# Designing a nanobody against ribosomal protein eL22

The target is large ribosomal subunit protein eL22 from Hamiltosporidium.

Target sequence: MSTIAAPKPLNNYEVDCSNLVKDNLLSVSEFLEFMQANMKINRKTNNLTENISLSTSGASLKIENISGVRVNKRYIKYLSNKFLYQKQLRDWVRVVSGGKECYKMEYFNVEKGKDE

Starting nanobody, numbered sequentially along the chain: QVQLQESGGGLVQPGGSLRLSCAASGSVFNIWEMGWYRQAPGKQREPVAISFDPGLTLYAEPVKGRFTISRDNAQNKVYLQMNSLKPEDTAVYYCWLSLVGSTTRSWGQGTQVTVSS

Backbone model:
């Protein structure tokens, strides 16, 4: 590997919103818009498209690293929780591990009721 | 410009029931969430039950199976039927709501619920 370093492993992330999308509590496109507006690369938000590709796939937000800039998995969790706060969902929903480089939004300490 | 008024609190024995009522008035349209929080002495407010616009209702674990939230959309009211009350349910119960697109909540003044022999 002396002449060409192997491609740097890119930190790609996914946030699975299916539980909430299924219940009509949020849309992934709305979450995408939030991430576009709030994610900072090198302390600037308007620097995003050169470094990070944001897209939707089904009920998931995909965060793909283009440039190899460091994006911490914990930062993705922080922003996801900030979005949940803005949607007034944070008391009822938490962001948990969904597997390798994946988060999932789940209801926390609550039980769904039936229509009354 | 939304006003919330709770009622129905009081003193009740363990195992008893109360029905809380909350009426919203003012510029009340496109309610996203409407529900109940409570605050015991020396503690922070905690969620109790919530009714979302799509029809979903959620209950906090300590009250599941005992409390039932319901909504009257025509009158902009929400109710909390509280059964099998326990001393640990003693708190001030606050009605609250949020509107679609708002990042702020409107809160009522609270109604005291005391569960004691």
């Amino acid at each position: 590997m002396s002449t060409i370093a192997a491609p740097k492993p890119l930190n790609n992330y996914e946030v699975d919103c299916s539980n909430l999308v299924k219940d009509n509590l949020l849309s992934v496109s709305e979450f995408l818009e939030f991430m576009q507006a709030n994610m900072k690369i090198n302390r600037k938000t308007n620097n995003l498209t050169e470094n990070i590709s944001l897209s939707t796939s089904g009920a998931s937000l995909k965060i793909e690293n283009i440039s190899g800039v460091r994006v911490n998995k914990r930062y993705i969790k922080y922003l996801s929780n900030k979005f949940l706060y803005q949607k007034q969902l944070r008391d009822w929903v938490r962001v948990v591990s969904g597997g390798k480089e994946c988060y999932k939004m789940e209801y926390f300490n609550v039980e769904k009721g039936k229509d009354e | 410009q939304v006003q919330l008024q709770e009622s129905g609190g009081g003193l009740v024995q363990p195992g008893g029931s109360l029905r809380l009522s909350c009426a919203a008035s003012g510029s009340v349209f496109n309610i996203w969430e409407m529900g109940w929080y409570r605050q015991a002495p020396g503690k922070q407010r905690e969620p109790v039950a919530i009714s979302f616009d799509p029809g979903l209702t959620l209950y906090a674990e300590p009250v599941k199976g005992r409390f039932t939230i319901s909504r009257d959309n025509a009158q902009n009211k929400v109710y909390l039927q509280m059964n099998s009350l326990k001393p640990e349910d003693t708190a001030v119960y606050y009605c609250w709501l949020s509107l679609v697109g708002s990042t702020t909540r409107s809160w009522g003044q609270g109604t005291q619920v005391t569960v004691s022999s």

All structures and binding changes here come from computation, not experiment.

## Round 1: Trp32 to Tyr

Problem: The binder's Trp32, in CDR1, rests against target Leu25. What happens with the smaller tyrosine?

Solution: Computed binding goes down. Tyr32 hydrogen-bonds to the Leu25 backbone, but binder contacts with target Asn24, Gln88 and Tyr107 disappear. The new bond probably cannot replace tryptophan's broad surface.

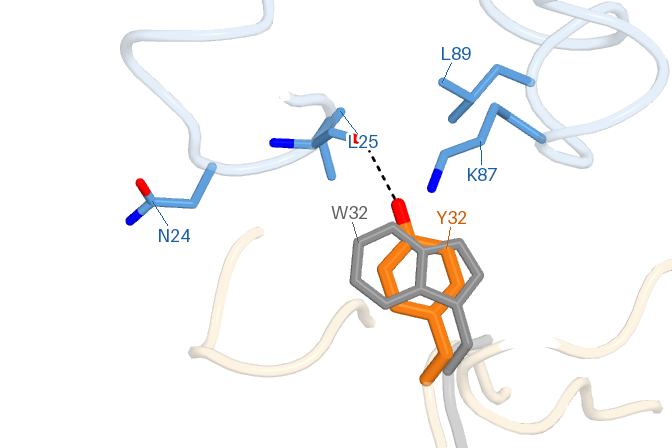
Trp32 to Tyr near target Asn24, Leu25, Lys87 and Leu89, with the old side chain gray, the new one orange and target residues blue. In every panel, a dashed line is a polar contact in that particular model; the text follows the consensus of the predictions, so the two can differ.

## Round 2: Thr57 to Leu

Problem: In the binder's CDR2, Thr57 hydrogen-bonds to the backbone of target Gly113 through both its backbone and its hydroxyl. How does leucine compare?

Solution: It is predicted to be tolerated, and the baseline stays. Only the backbone bond survives, suggesting that the hydroxyl is dispensable.

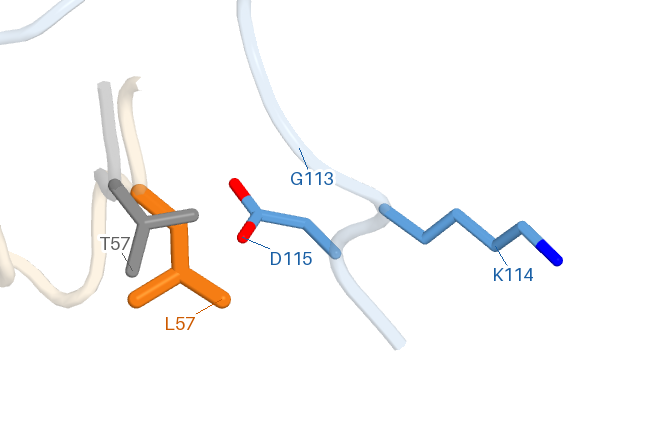
Thr57 to Leu beside target Gly113, Lys114 and Asp115.

## Round 3: Leu58 to His

Problem: The binder's Leu58, in CDR2, nestles against target Trp92, Tyr107, Val110 and Lys112. What does histidine do here?

Solution: The result is a large predicted loss, and the binder cannot be placed reliably. A polar ring is probably a poor match for this mostly hydrophobic patch.

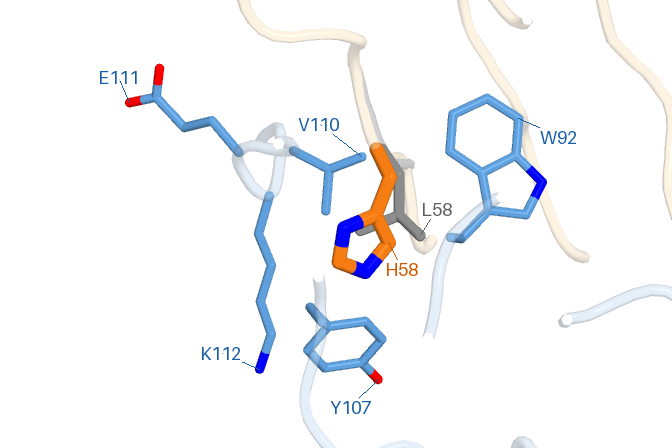
Leu58 to His, laid onto the earlier pose, near target Trp92, Tyr107, Val110 and Lys112.

## Round 4: Arg105 to Asn

Problem: Arg105, in the binder's CDR3, forms a salt bridge with target Asp91. How does neutral asparagine fare?

Solution: Computed binding holds steady, so arginine stays. Asn105 hydrogen-bonds to target Gln88, which may offset the missing bridge.

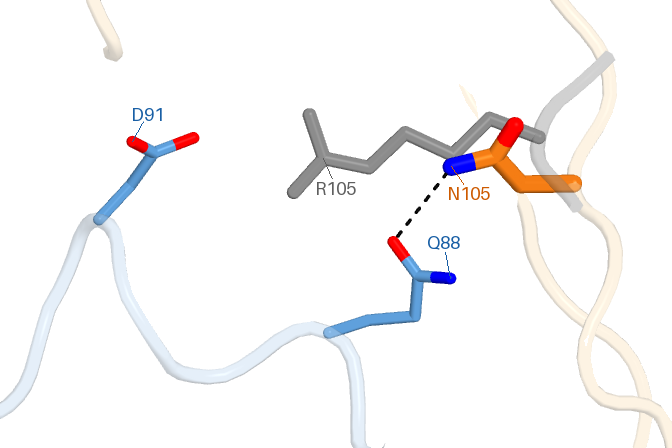
Arg105 to Asn near target Gln88 and Asp91.

## Round 5: Leu56 to Val

Problem: The binder's CDR2 residue Leu56 touches target Asp23, Leu25, Tyr107 and Lys112. What follows from shortening it to valine?

Solution: The mutation is predicted to be tolerated, leaving the baseline unchanged. Val56 reaches only Asp23, so the other contacts seem to add little.

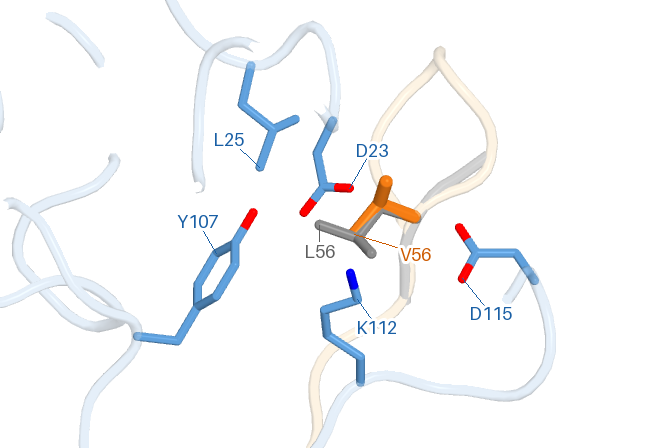
Leu56 to Val near target Asp23, Leu25, Tyr107 and Lys112.

## Round 6: Thr103 to Asn

Problem: The backbone of binder Thr103, in CDR3, hydrogen-bonds to target Gln88. What does asparagine change?

Solution: It is predicted to be damaging. The binder shifts, Asn103 finds no lasting partner, and contacts with target Gln88, Gly113 and Asp91 are lost elsewhere. The longer amide may disturb how the loop sits.

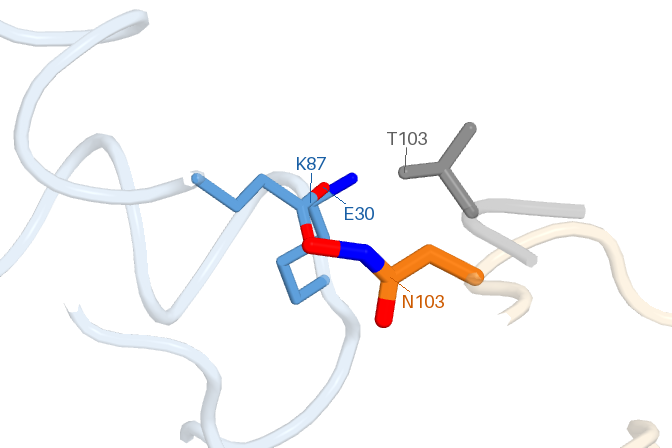
Thr103 to Asn near target Glu30 and Lys87, with the old binder laid onto the new pose.

## Round 7: Ser102 to Tyr

Problem: Binder Ser102, in CDR3, only grazes target Gln86 and Gln88. What does a large aromatic ring do?

Solution: The prediction hardly moves, and serine stays. Tyr102 merely brushes the same glutamines, so its bulk apparently goes unused.

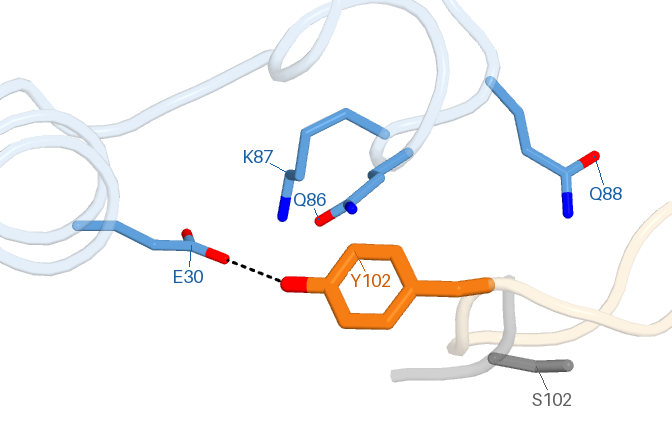
Ser102 to Tyr near target Gln86, Lys87 and Gln88.

## Round 8: Pro54 to Thr

Problem: Pro54, in the binder's CDR2, lies against target Asn24 and Leu25. How does threonine compare?

Solution: This is a predicted gain, and Thr54 joins the baseline. It touches only Asn24, while binder Leu56 loses target Tyr107 and binder Leu58 loses Val110. The contacts do not explain the gain; perhaps removing proline's rigid ring relaxes the loop.

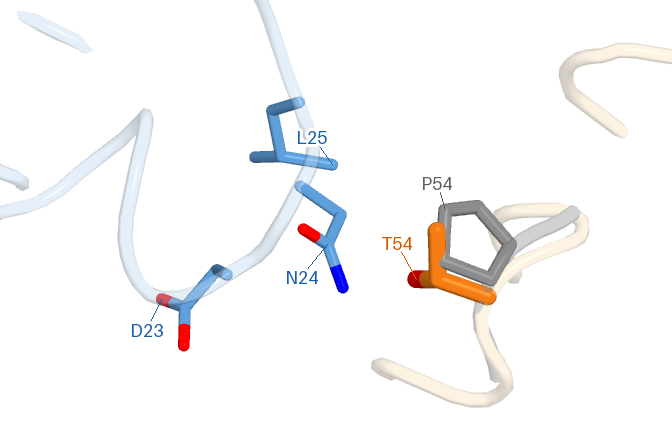
Pro54 to Thr beside target Asp23, Asn24 and Leu25.

## Round 9: Ser102 to Glu

Problem: Binder Ser102 now just skims target Gln86. What does a negative charge do here?

Solution: Glutamate is predicted to be tolerated but is not kept. It makes no persistent target contact, consistent with a position at the edge of the interface.

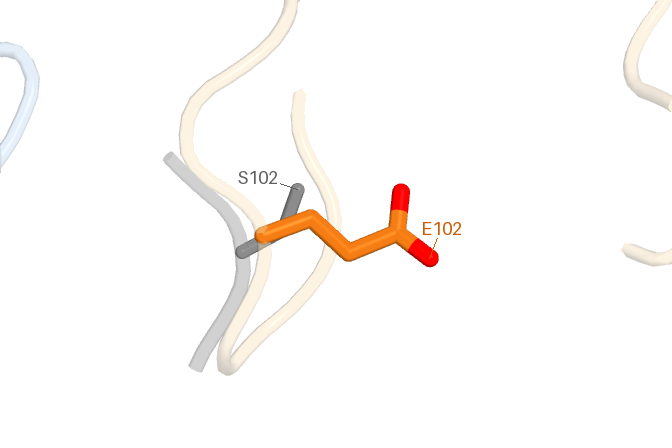
Ser102 to Glu, with no target residue close enough to draw.

## Round 10: Thr103 to Ser

Problem: Binder Thr103 still offers its backbone to target Gln88. What happens without its methyl group?

Solution: Computed binding stays level, and the baseline stands. Ser103 keeps the bond, while binder Trp32 gains one to the target's Lys87 backbone and binder Arg105 stops leaning on Gln88. A small hydroxyl side chain seems sufficient.

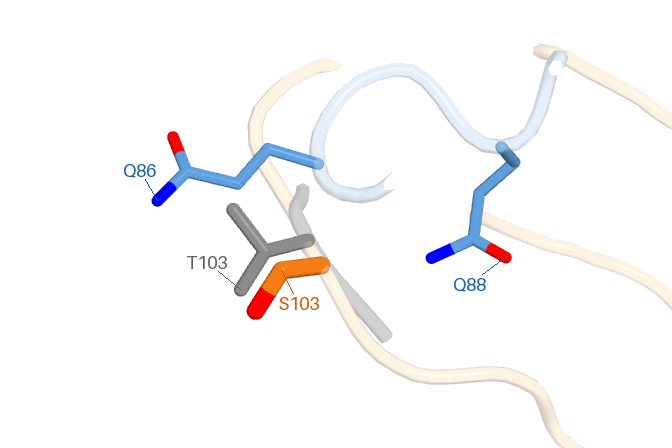
Thr103 to Ser near target Gln86 and Gln88.

## Round 11: Phe52 to Ile

Problem: The binder's Phe52, in CDR2, spans target Leu25 and Leu89. How does a branched aliphatic side chain fare?

Solution: Computed binding goes down sharply. Ile52 holds Leu25 but loses Leu89, probably because it lacks the ring's reach.

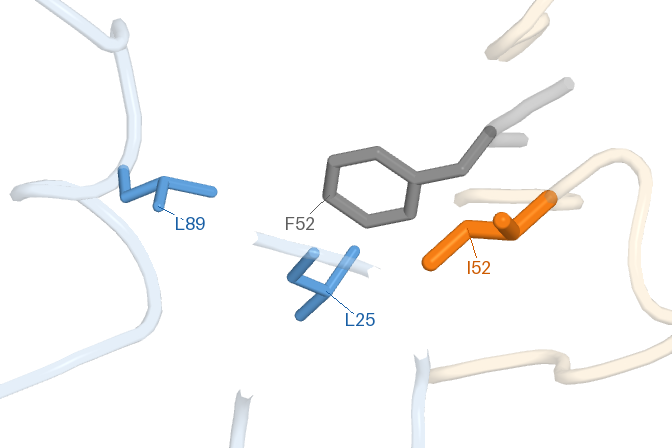
Phe52 to Ile beside target Leu25 and Leu89.

## Round 12: Leu58 to Val

Problem: Binder Leu58 currently sits against target Trp92, Tyr107 and Lys112. What about valine, also hydrophobic but shorter?

Solution: It is predicted to be severely damaging, and no dependable binding arrangement emerges. Hydrophobicity alone seems insufficient; the patch likely needs leucine's length and shape too.

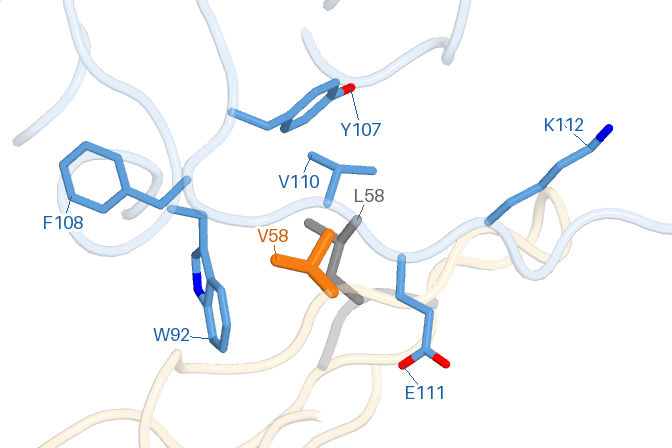
Leu58 to Val near target Trp92, Tyr107, Val110 and Lys112.

## Round 13: Thr54 to Val

Problem: Binder Thr54 touches target Asn24. What happens when a methyl replaces its hydroxyl?

Solution: Predicted binding is about the same, so threonine remains. Val54 also touches Asn24, and other contacts reshuffle, with gains at target Lys87 and Val110 and a loss at Asp91. The hydroxyl is therefore unlikely to explain threonine's edge over proline.

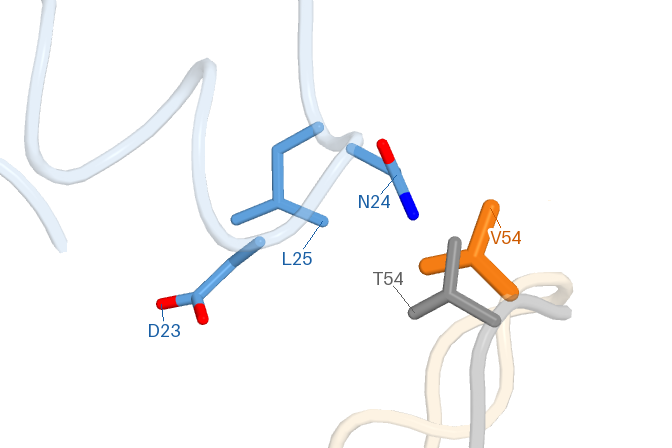
Thr54 to Val beside target Asp23, Asn24 and Leu25.

## Round 14: Leu56 to Tyr

Problem: Binder Leu56 now contacts target Asp23, Leu25 and Lys112. What does enlarging it to tyrosine do?

Solution: A large predicted loss follows, with the binder's placement left uncertain. Since valine is tolerated, the likely trouble is too much bulk.

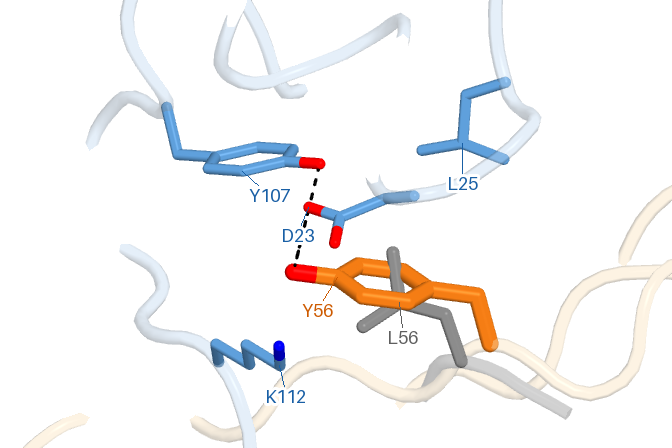
Leu56 to Tyr near target Asp23, Leu25, Tyr107 and Lys112.

## Round 15: Phe52 to Tyr

Problem: Binder Phe52 covers target Leu25 and Leu89. What does adding a hydroxyl change?

Solution: Computed binding goes down, though less than with isoleucine. Tyr52 touches both leucines, so the contacts give no explanation. A polar tip may be costly in these greasy surroundings.

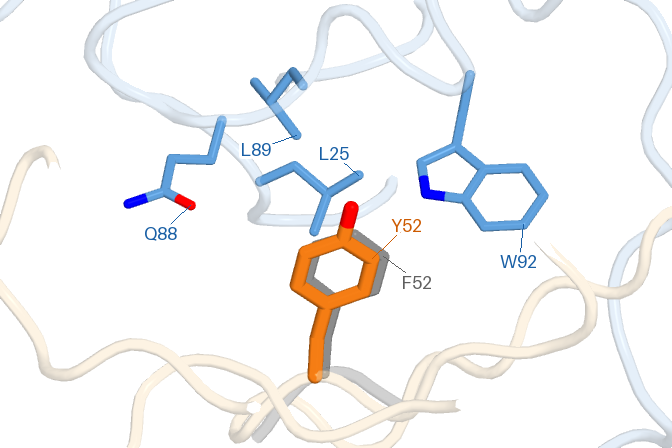
Phe52 to Tyr near target Leu25, Gln88, Leu89 and Trp92.

## Round 16: Glu33 to Ser

Problem: The binder's Glu33, in CDR1, only brushes target Lys87, Gln88 and Leu89. How does small, neutral serine fare?

Solution: It is predicted to be advantageous and enters the baseline. Ser33 itself just grazes Gln88, but binder Trp32 and Trp96 now press against that glutamine, and Trp32 hydrogen-bonds to the Lys87 backbone. Binder Thr103 loses its bond to Gln88. Removing a long, charged side chain may let the tryptophans settle closer.

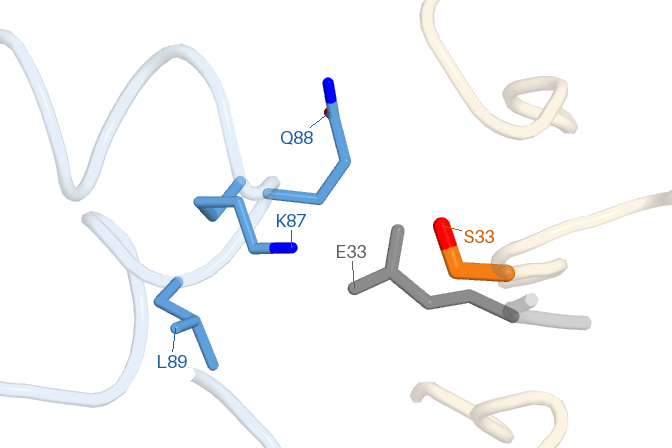
Glu33 to Ser near target Lys87, Gln88 and Leu89.

## Round 17: Leu58 to Gly

Problem: Binder Leu58 still lies against target Trp92, Tyr107 and Lys112. What happens with no side chain at all?

Solution: Computed binding goes down steeply. Gly58 makes only glancing contact, binder Leu56 picks up target Tyr107 and Val110, and binder Thr57 switches its backbone pairing from Gly113 to Glu111. Packing on Gln88 and Asp91 weakens too. The loop seems to rearrange around a gap it cannot fill.

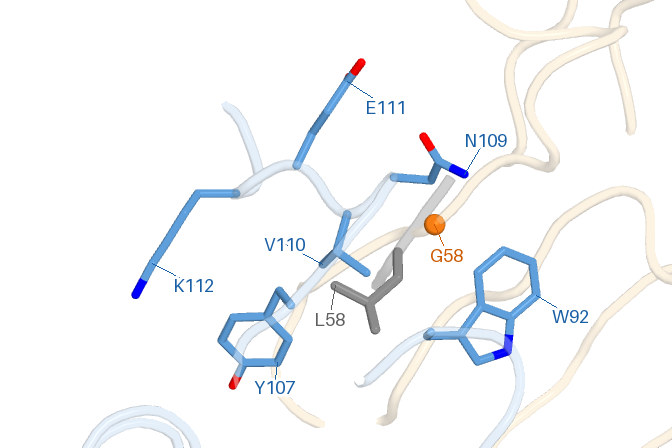
Leu58 to Gly near target Trp92, Tyr107, Val110 and Lys112.

## Round 18: Tyr59 to Leu

Problem: Binder Tyr59, in CDR2, pairs backbones with target Glu111 and leans on Glu111 and Gly113. How does leucine compare?

Solution: The mutation brings a predicted gain and is kept. Leu59 preserves the Glu111 interactions and gives up Gly113, while the backbone of binder Arg71 gains a hydrogen bond to target Asp115. The smaller side chain may let that stretch of the target lie closer.

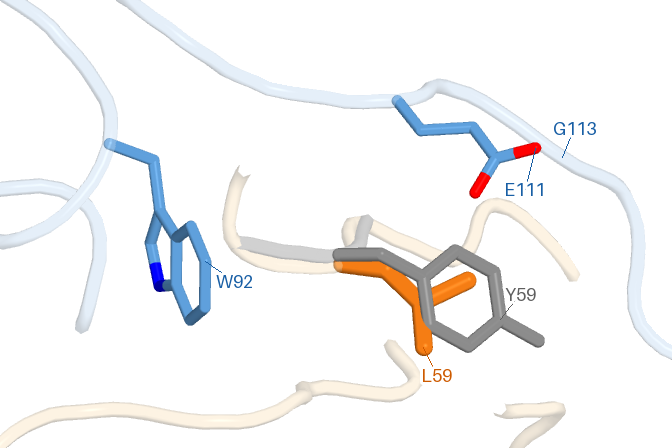
Tyr59 to Leu near target Trp92, Glu111 and Gly113.

## What this target wants

The best design combines Pro54 to Thr, Glu33 to Ser and Tyr59 to Leu. It is predicted to bind far better than the start, with a confidently modelled interface.

Final sequence: QVQLQESGGGLVQPGGSLRLSCAASGSVFNIWSMGWYRQAPGKQREPVAISFDTGLTLLAEPVKGRFTISRDNAQNKVYLQMNSLKPEDTAVYYCWLSLVGSTTRSWGQGTQVTVSS

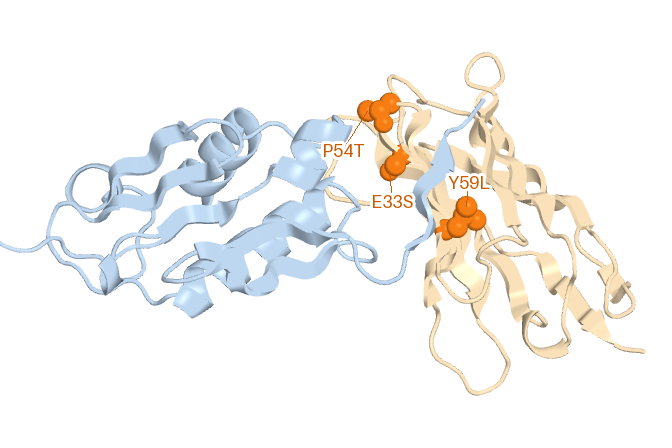
The final complex, with the target pale blue, the binder pale orange and the mutated side chains as orange spheres.

The predictions favor well-fitted hydrophobic side chains at the center: binder Leu58 against target Trp92, Tyr107 and Lys112, and binder Phe52 across Leu25 and Leu89. Every replacement tried at either position lowers computed binding. Binder Trp32, covering target Leu25, Lys87 and Gln88, is also preferred over tyrosine.

Alongside these, binder positions 55, 57, 59 and 61 pair backbones with target Asp115, Gly113, Glu111 and Asn109. Side chains have some freedom here, with threonine or leucine at 57 and leucine favored over tyrosine at 59.

Elsewhere on the binder, the predictions favor modest size: serine at 33, threonine or valine at 54, leucine or valine at 56, and threonine or serine at 103. Position 102 accepts varied chemistry, and 105 works with arginine or asparagine. They argue against shrinking or adding polarity at 52 and 58, a bulky ring at 56, asparagine at 103, proline at 54 and glutamate at 33.